Designing a nanobody against a DinB-like protein

The target is a DinB-like domain-containing protein from the Bacteroidota/Chlorobiota group.

Target sequence: MTKYQLIETFVKNHQILIDYIDQLEKEGYLYTQGGKWTAGQQLHHVGSTIVPFTKALVSKEYLVQKFGDLDRSTWSYQTVLDNYAKTSLKAPEQFLPPAEVSFEQKETIITSLHSDLKKISALLELYEEDELDLLVIPHPLLGKMNIREIFYLMGYHPIHHLKQIKTLLNNYEV

Starting nanobody, numbered sequentially along the chain: EVQLVESGGGLVQAGGSLRLSCVASGITLSGRWMAWYRQPPGNERDWVATIYRDKTYYADSVKGRFTVSRDNAKNTLYLQMNSLEPEDTATYYCWDFKEKIWGQGTLVTVSS

Here is the predicted structure of the unmutated complex.
Amino acid sequence: MTKYQLIETFVKNHQILIDYIDQLEKEGYLYTQGGKWTAGQQLHHVGSTIVPFTKALVSKEYLVQKFGDLDRSTWSYQTVLDNYAKTSLKAPEQFLPPAEVSFEQKETIITSLHSDLKKISALLELYEEDELDLLVIPHPLLGKMNIREIFYLMGYHPIHHLKQIKTLLNNYEV
Amino acid sequence: EVQLVESGGGLVQAGGSLRLSCVASGITLSGRWMAWYRQPPGNERDWVATIYRDKTYYADSVKGRFTVSRDNAKNTLYLQMNSLEPEDTATYYCWDFKEKIWGQGTLVTVSS
């Protein structure tokens, strides 16, 4: 995937998640069973995971100094997803949502997420195509990855969580 | 066997200039991810500059004063150091990211 395809997929898939959650009535938004995250908690979690990558992308020099290089070739999109599926898929503690994410917070969280999507997309525009394979950011579950691989996951991540929401709400709707 | 040999260090007055060289053997430098590091007396090694293909990256402390480059015909990495300050006093090392090797270093002393 090219830089523009990565940005397009990232924005589109987050918007799909946002639109699905935004159309939920209060009862669906707050529904949970078996200790699963509510739709509100999923929205909060997805938004929180973007912030570290936004901060990291501010300085190419920081990435070179802090994380160095990747001693392997860039994984394919499918290899990235396959390796992600082999992890615990459990959010690190710093990305756990609050115990309660209210319906009244929904609009504020969505507004913040739209702002962050715009910001990270603008930052990625400043990277040249081959820099996506060179520059490294550690992923909490997968370890060292280059920016292209990170954005393969960043484009998939909202869809992963959307599936969790749909699975949960299937139990509610029936 | 891969070797990196730095040279061009010495004593220079503040505001002066030096050019360091790193001659590689056992590898071809063209297009490789190479860096300069420096170790001030009594301190750990600090990153200075990186070059990969046509891209260069610099530590904030040297940006605008130092230039990393390479001559593929001579298989040599360069560091041009201008407007030198006493804080630039260190042993300078070149680094190859792929082989994970250091050179022996070249000492730069900047007097006030």
């Amino acid at each position: 995937m090219t830089k523009y395809q990565l940005i397009e997929t990232f924005v589109k898939n987050h918007q799909i998640l946002i639109d699905y959650i935004d159309q939920l009535e209060k009862e669906g938004y707050l529904y949970t069973q078996g200790g699963k995250w509510t739709a509100g908690q999923q929205l909060h979690h997805v938004g929180s995971t973007i912030v570290p990558f936004t901060k990291a992308l501010v300085s190419k020099e920081y990435l070179v100094q802090k994380f160095g290089d990747l001693d392997r070739s860039t994984w394919s999109y499918q290899t990235v997803l396959d390796n992600y599926a082999k992890t615990s898929l459990k959010a690190p503690e710093q990305f756990l949502p609050p115990a309660e994410v209210s319906f009244e917070q929904k609009e504020t969280i969505i507004t913040s997420l739209h702002s962050d999507l715009k910001k990270i997309s603008a930052l990625l525009e400043l990277y040249e195509e081959d820099e996506l394979d060179l520059l490294v950011i550690p992923h909490p579950l997968l370890g060292k990855m280059n920016i292209r691989e990170i954005f393969y996951l960043m484009g998939y991540h909202p869809i992963h969580h959307l599936k969790q929401i749909k699975t949960l709400l299937n139990n509610y709707e029936v | 066997e891969v070797q990196l040999v730095e040279s061009g260090g010495g004593l220079v007055q503040a505001g002066g200039s030096l050019r360091l060289s790193c001659v590689a053997s056992g590898i071809t430098l063209s297009g490789r991810w190479m860096a300069w590091y420096r170790q001030p007396p009594g301190n750990e090694r600090d990153w200075v500059a990186t070059i990969y293909r046509d891209k260069t990256y610099y530590a904030d402390s040297v940006k605008g004063r130092f230039t990393v480059s390479r001559d593929n015909a001579k298989n040599t990495l360069y560091l041009q150091m201008n407007s030198l300050e006493p804080e630039d006093t260190a042993t300078y090392y070149c680094w190859d990211f792929k082989e994970k090797i250091w050179g022996q270093g070249t000492l730069v002393t900047v007097s006030s």

All structures and effects on binding here are computed rather than measured, and they may be mistaken.

The first candidate, Y57→R in the nanobody's CDR2, is expected to reduce affinity. The original tyrosine lies against the target's K60 and V64 and hydrogen-bonds to its E131. With arginine, no reliable bound arrangement emerges. A positive charge might seem to suit E131, but it probably cannot make up for the missing ring.

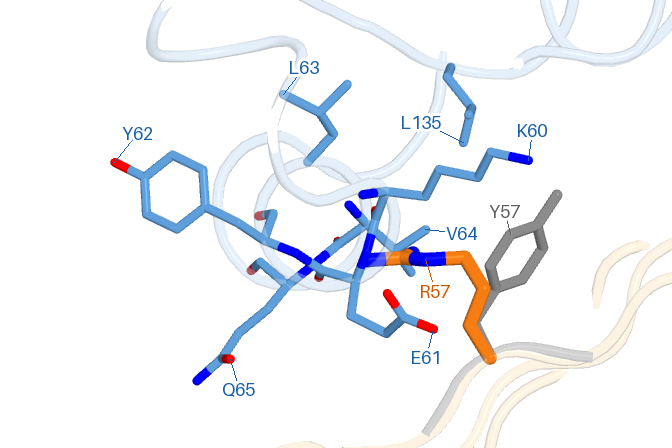
Y57→R laid onto the earlier pose near target K60, V64 and L135, with the old side chain gray, the new one orange and target residues blue. Only one of the repeated predictions is pictured each time, with dashes for its possible hydrogen bonds; the text goes by what most predictions agree on, which may be fewer bonds.

Y57→F is also expected to reduce affinity, and its placement on the target is uncertain. Phenylalanine keeps the ring but lacks the hydroxyl that can bond to target E131. Together with the arginine result, this suggests that the position needs both an aromatic face and a hydrogen-bond donor.

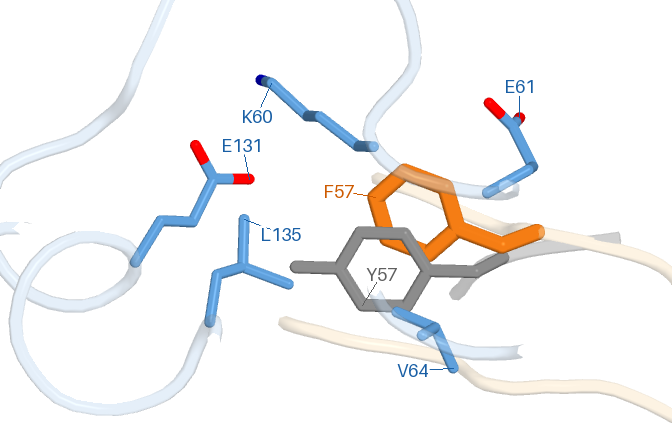
Y57→F with target K60, V64 and E131.

Pairing two CDR2 replacements, Y52→H/Y57→F, lowers predicted affinity relative to the start. The nanobody's Y52 normally rests on target L134, and histidine is smaller and more polar. No dependable pose is found, but that is true of F57 alone, so histidine's own effect remains unknown.

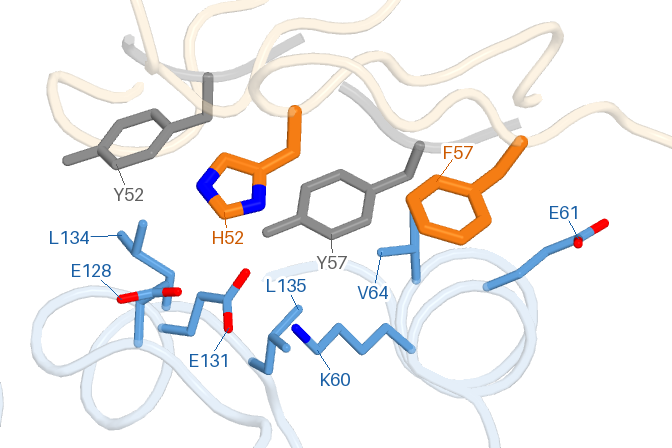
Y52→H/Y57→F with target V64, E131 and L134.

With T50→I in CDR2, affinity is expected to fall. The threonine sits against target V64, which looks like a natural partner for isoleucine, yet the complex becomes uncertain. The larger side chain may not fit, or the threonine hydroxyl may matter.

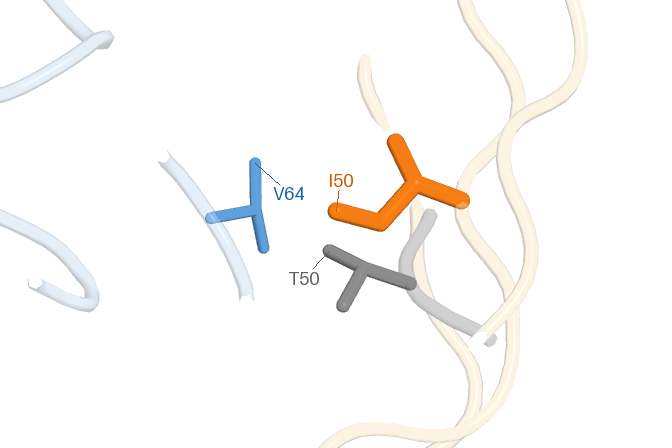
T50→I beside target V64.

Y58→I, also in CDR2, is expected to leave affinity about the same. Either side chain only grazes target E61, so the position seems peripheral. A salt bridge from the nanobody's K100 to target D69 disappears at no evident cost. The starting design remains the current lead.

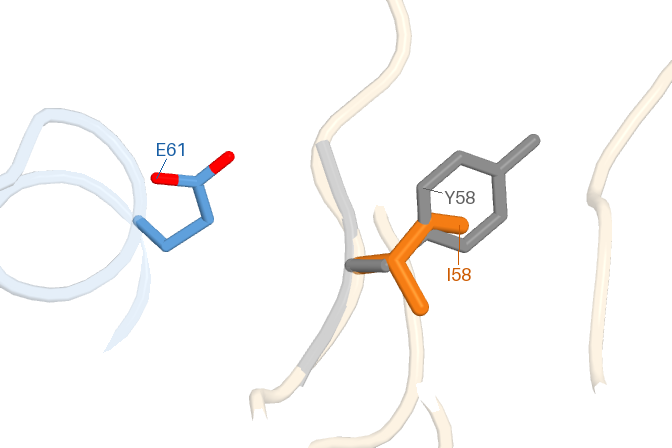
Y58→I beside target E61.

The CDR2 pair Y52→I/K55→R is expected to enhance affinity. Where the tyrosine leaned on target L134, isoleucine lightly brushes V64, D69, L134 and L135. Arginine retains lysine's salt bridge to target D130 and its packing on E128 and E131, loses the bridge to E128, and adds contact with L134.

Nearby, the nanobody's R53 now meets target L134, and its D54 no longer sits close to the like-charged D130, although W33 and W47 each lose a contact. The loop may be settling more comfortably, but this candidate cannot separate the two replacements. Both carry forward into the new lead.

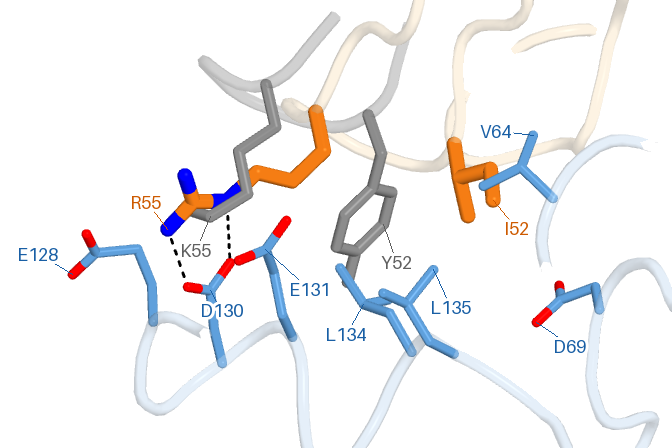
Y52→I/K55→R with target V64, D69, E128, D130, E131 and L134.

R53→V in CDR2 is expected to reduce affinity sharply. In the current lead, this arginine lies against target L134, and with valine there is no trustworthy pose. Valine is hydrophobic but short, so the position may need arginine's reach, its charge on this acidic surface, or both.

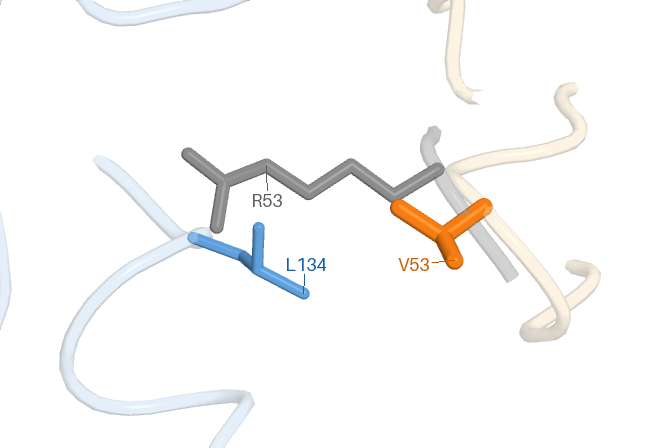
R53→V near target L134.

A large drop in affinity is predicted for W33→Y/R53→P. The CDR1 tryptophan covers target V64 and G68, while R53 touches target L134, and the candidate has no convincing bound arrangement. Tyrosine offers a smaller ring and proline constrains the backbone, but the loss cannot be assigned to either alone.

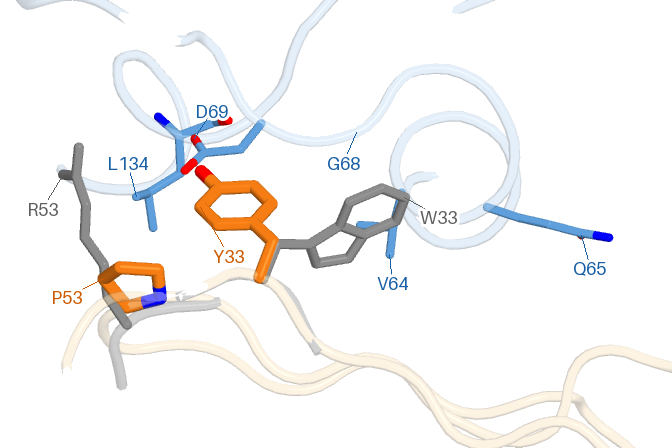
W33→Y/R53→P laid onto the earlier pose near target V64, G68 and L134.

Reverting one position, R55→K, is expected to make little difference to affinity. Lysine gives up arginine's packing on target E128, E131 and L134 but forms salt bridges with both E128 and D130, while the nanobody's D54 again approaches D130. Either positive residue seems to serve, which points to I52 as the main source of the earlier gain. The current lead keeps R55.

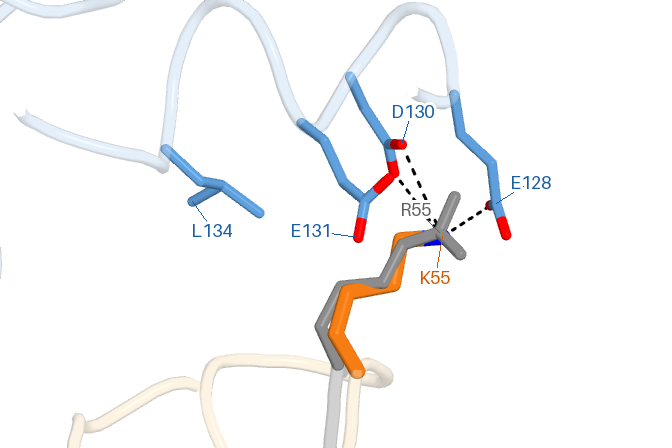
R55→K with target E128, D130, E131 and L134.

Y57→W is expected to enhance affinity. Tryptophan lets go of target K60 but preserves the packing on V64 and L135 and the hydrogen bond to E131. Its indole supplies a ring and a donor together, a combination that arginine and phenylalanine both lack.

Elsewhere, the nanobody's W33 gains a hydrogen bond to the backbone of target V64, framework Y37 bonds to target Q65, and framework W47 regains contact with V64. These changes seem to outweigh the loss of R55's packing on target E128 and of K63's salt bridge to target E61. W57 joins the current lead.

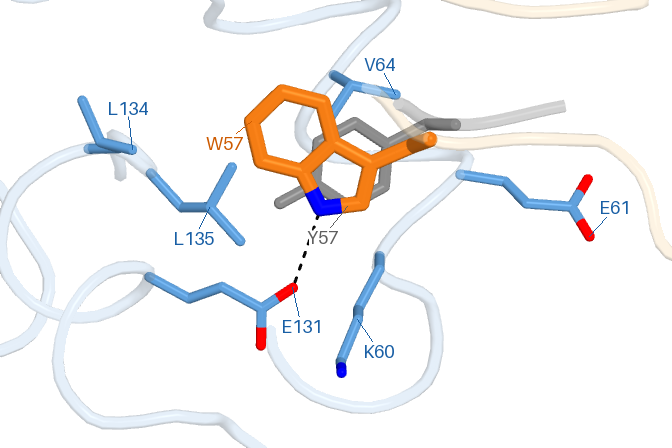
Y57→W with target K60, V64, E131 and L135.

In CDR3, F97→Q is expected to reduce affinity. Phenylalanine rests on target Q65, whereas glutamine just skims target D69. The hydrogen bonds from the nanobody's W33 and Y37 vanish, as does R55's salt bridge to target E128, although the two contacts lost with W57 return. The ring probably helps seat this side of the nanobody.

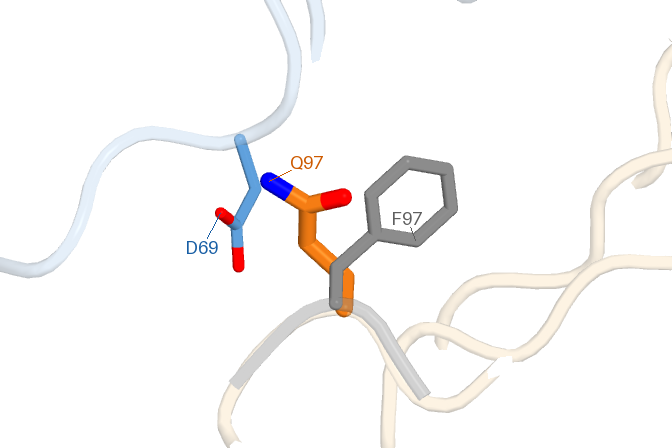
F97→Q near target D69, with the old binder laid onto the new pose.

Tried on the current lead, R53→V again brings a steep fall in predicted affinity. The arginine now forms a salt bridge with target D69 as well as touching L134. Valine cannot pair with that charge, and no reliable pose results.

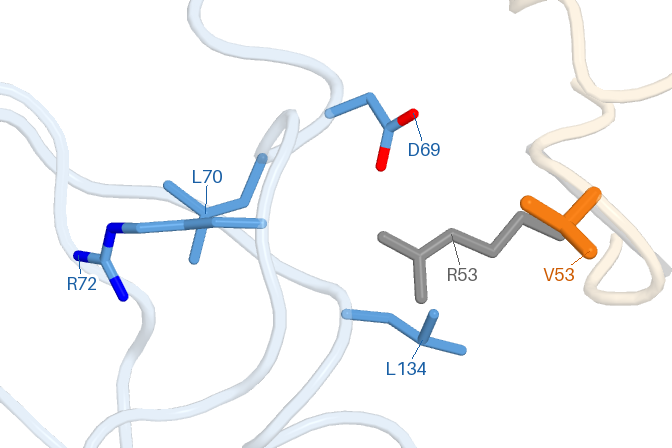
R53→V laid onto the earlier pose near target D69, L70, R72 and L134.

R53→G is likewise expected to reduce affinity greatly, leaving the complex uncertain. Glycine removes the side chain that reaches target D69 and L134. Since both valine and glycine fare badly, the likelier problem is losing arginine, rather than crowding by its replacement.

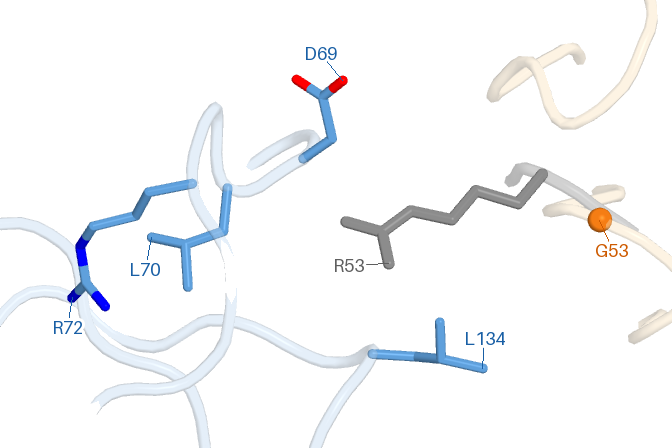
R53→G with target D69, L70, R72 and L134.

For T50→A/R55→S, the prediction is much weaker binding, with no dependable placement. In the current lead, T50 touches target V64, and R55 forms salt bridges with target E128, D130 and E131. Alanine trims the first side chain and serine removes the second's charge and reach. Either could be responsible.

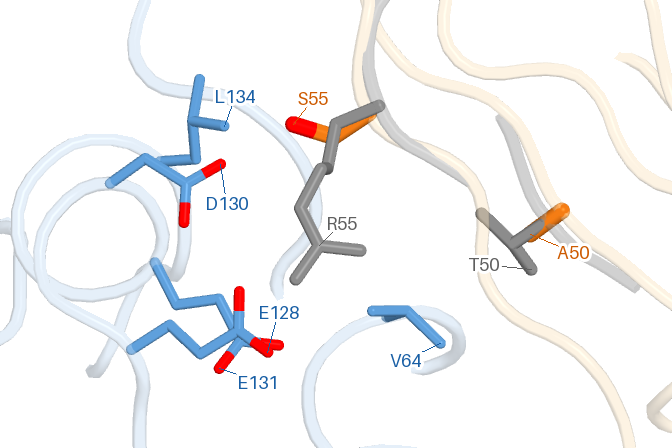
T50→A/R55→S laid onto the earlier pose near target V64, E128, D130 and E131.

E99→R in CDR3 is expected to enhance affinity. Neither side chain makes a lasting contact with the target, so direct contacts do not explain the gain. The nanobody's D60 no longer sits near the like-charged target E61, and a more positive nanobody may suit this acidic site. The current lead takes on R99.

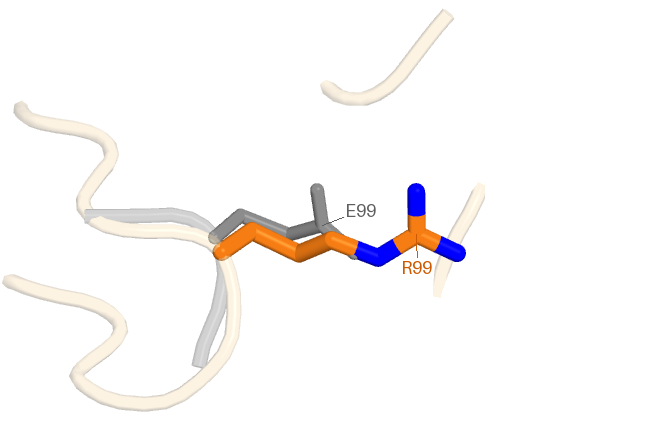
E99→R, with no target residue close enough to be drawn.

The CDR1 replacement W33→F is expected to reduce affinity. Tryptophan spans the target from V64 through G68 and hydrogen-bonds to the V64 backbone. Phenylalanine cannot donate that bond and touches only V64, G68 and D69. The nanobody's T50 picks up a bond to the same backbone, and F97 shifts from target Q65 to K66 and F67, but I52 loses target G68 and R53 loses its salt bridge to D69. The larger indole appears to hold its neighbors in register.

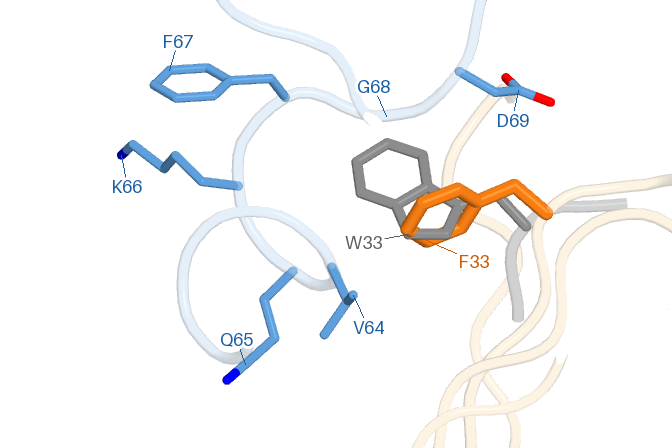
W33→F with target V64, Q65, K66, F67, G68 and D69.

The best design overall carries Y52→I/K55→R/Y57→W/E99→R. It is expected to bind far more strongly than the start, and its interface is modelled with confidence.

Final sequence: EVQLVESGGGLVQAGGSLRLSCVASGITLSGRWMAWYRQPPGNERDWVATIIRDRTWYADSVKGRFTVSRDNAKNTLYLQMNSLEPEDTATYYCWDFKRKIWGQGTLVTVSS

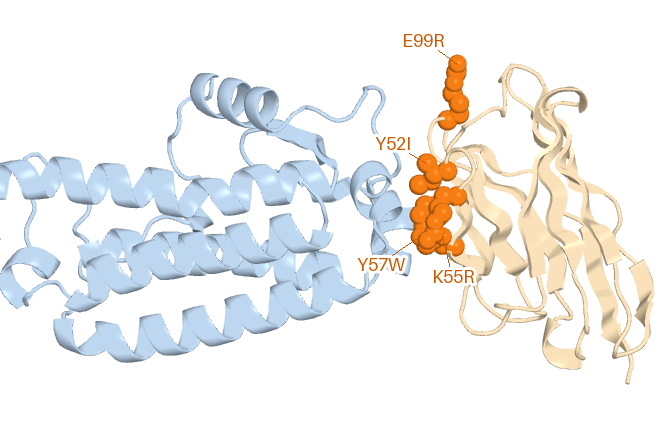
The whole final complex, with the target pale blue, the nanobody pale orange and side chains that differ from the start as orange spheres.

Against this target, the predictions favor aromatic side chains around its V64 and Q65. On the nanobody, that means tryptophan at 33 for broad packing and a backbone hydrogen bond, and phenylalanine at 97, supported by framework Y37 and W47. Position 57 does best with tryptophan, which covers target V64, L134 and L135 while bonding to E131. Threonine suits position 50, and isoleucine appears preferable to tyrosine at 52.

For the target's acidic residues, the predictions favor long, positive side chains: arginine at nanobody position 53 to reach D69 and L134, and arginine or lysine at 55 for the cluster of E128, D130 and E131. Arginine is also preferred to glutamate at 99, despite making no steady contact. They argue against shortening R53, shrinking W33, replacing F97 with glutamine, enlarging T50 to isoleucine, or giving up either the ring or the donor at 57.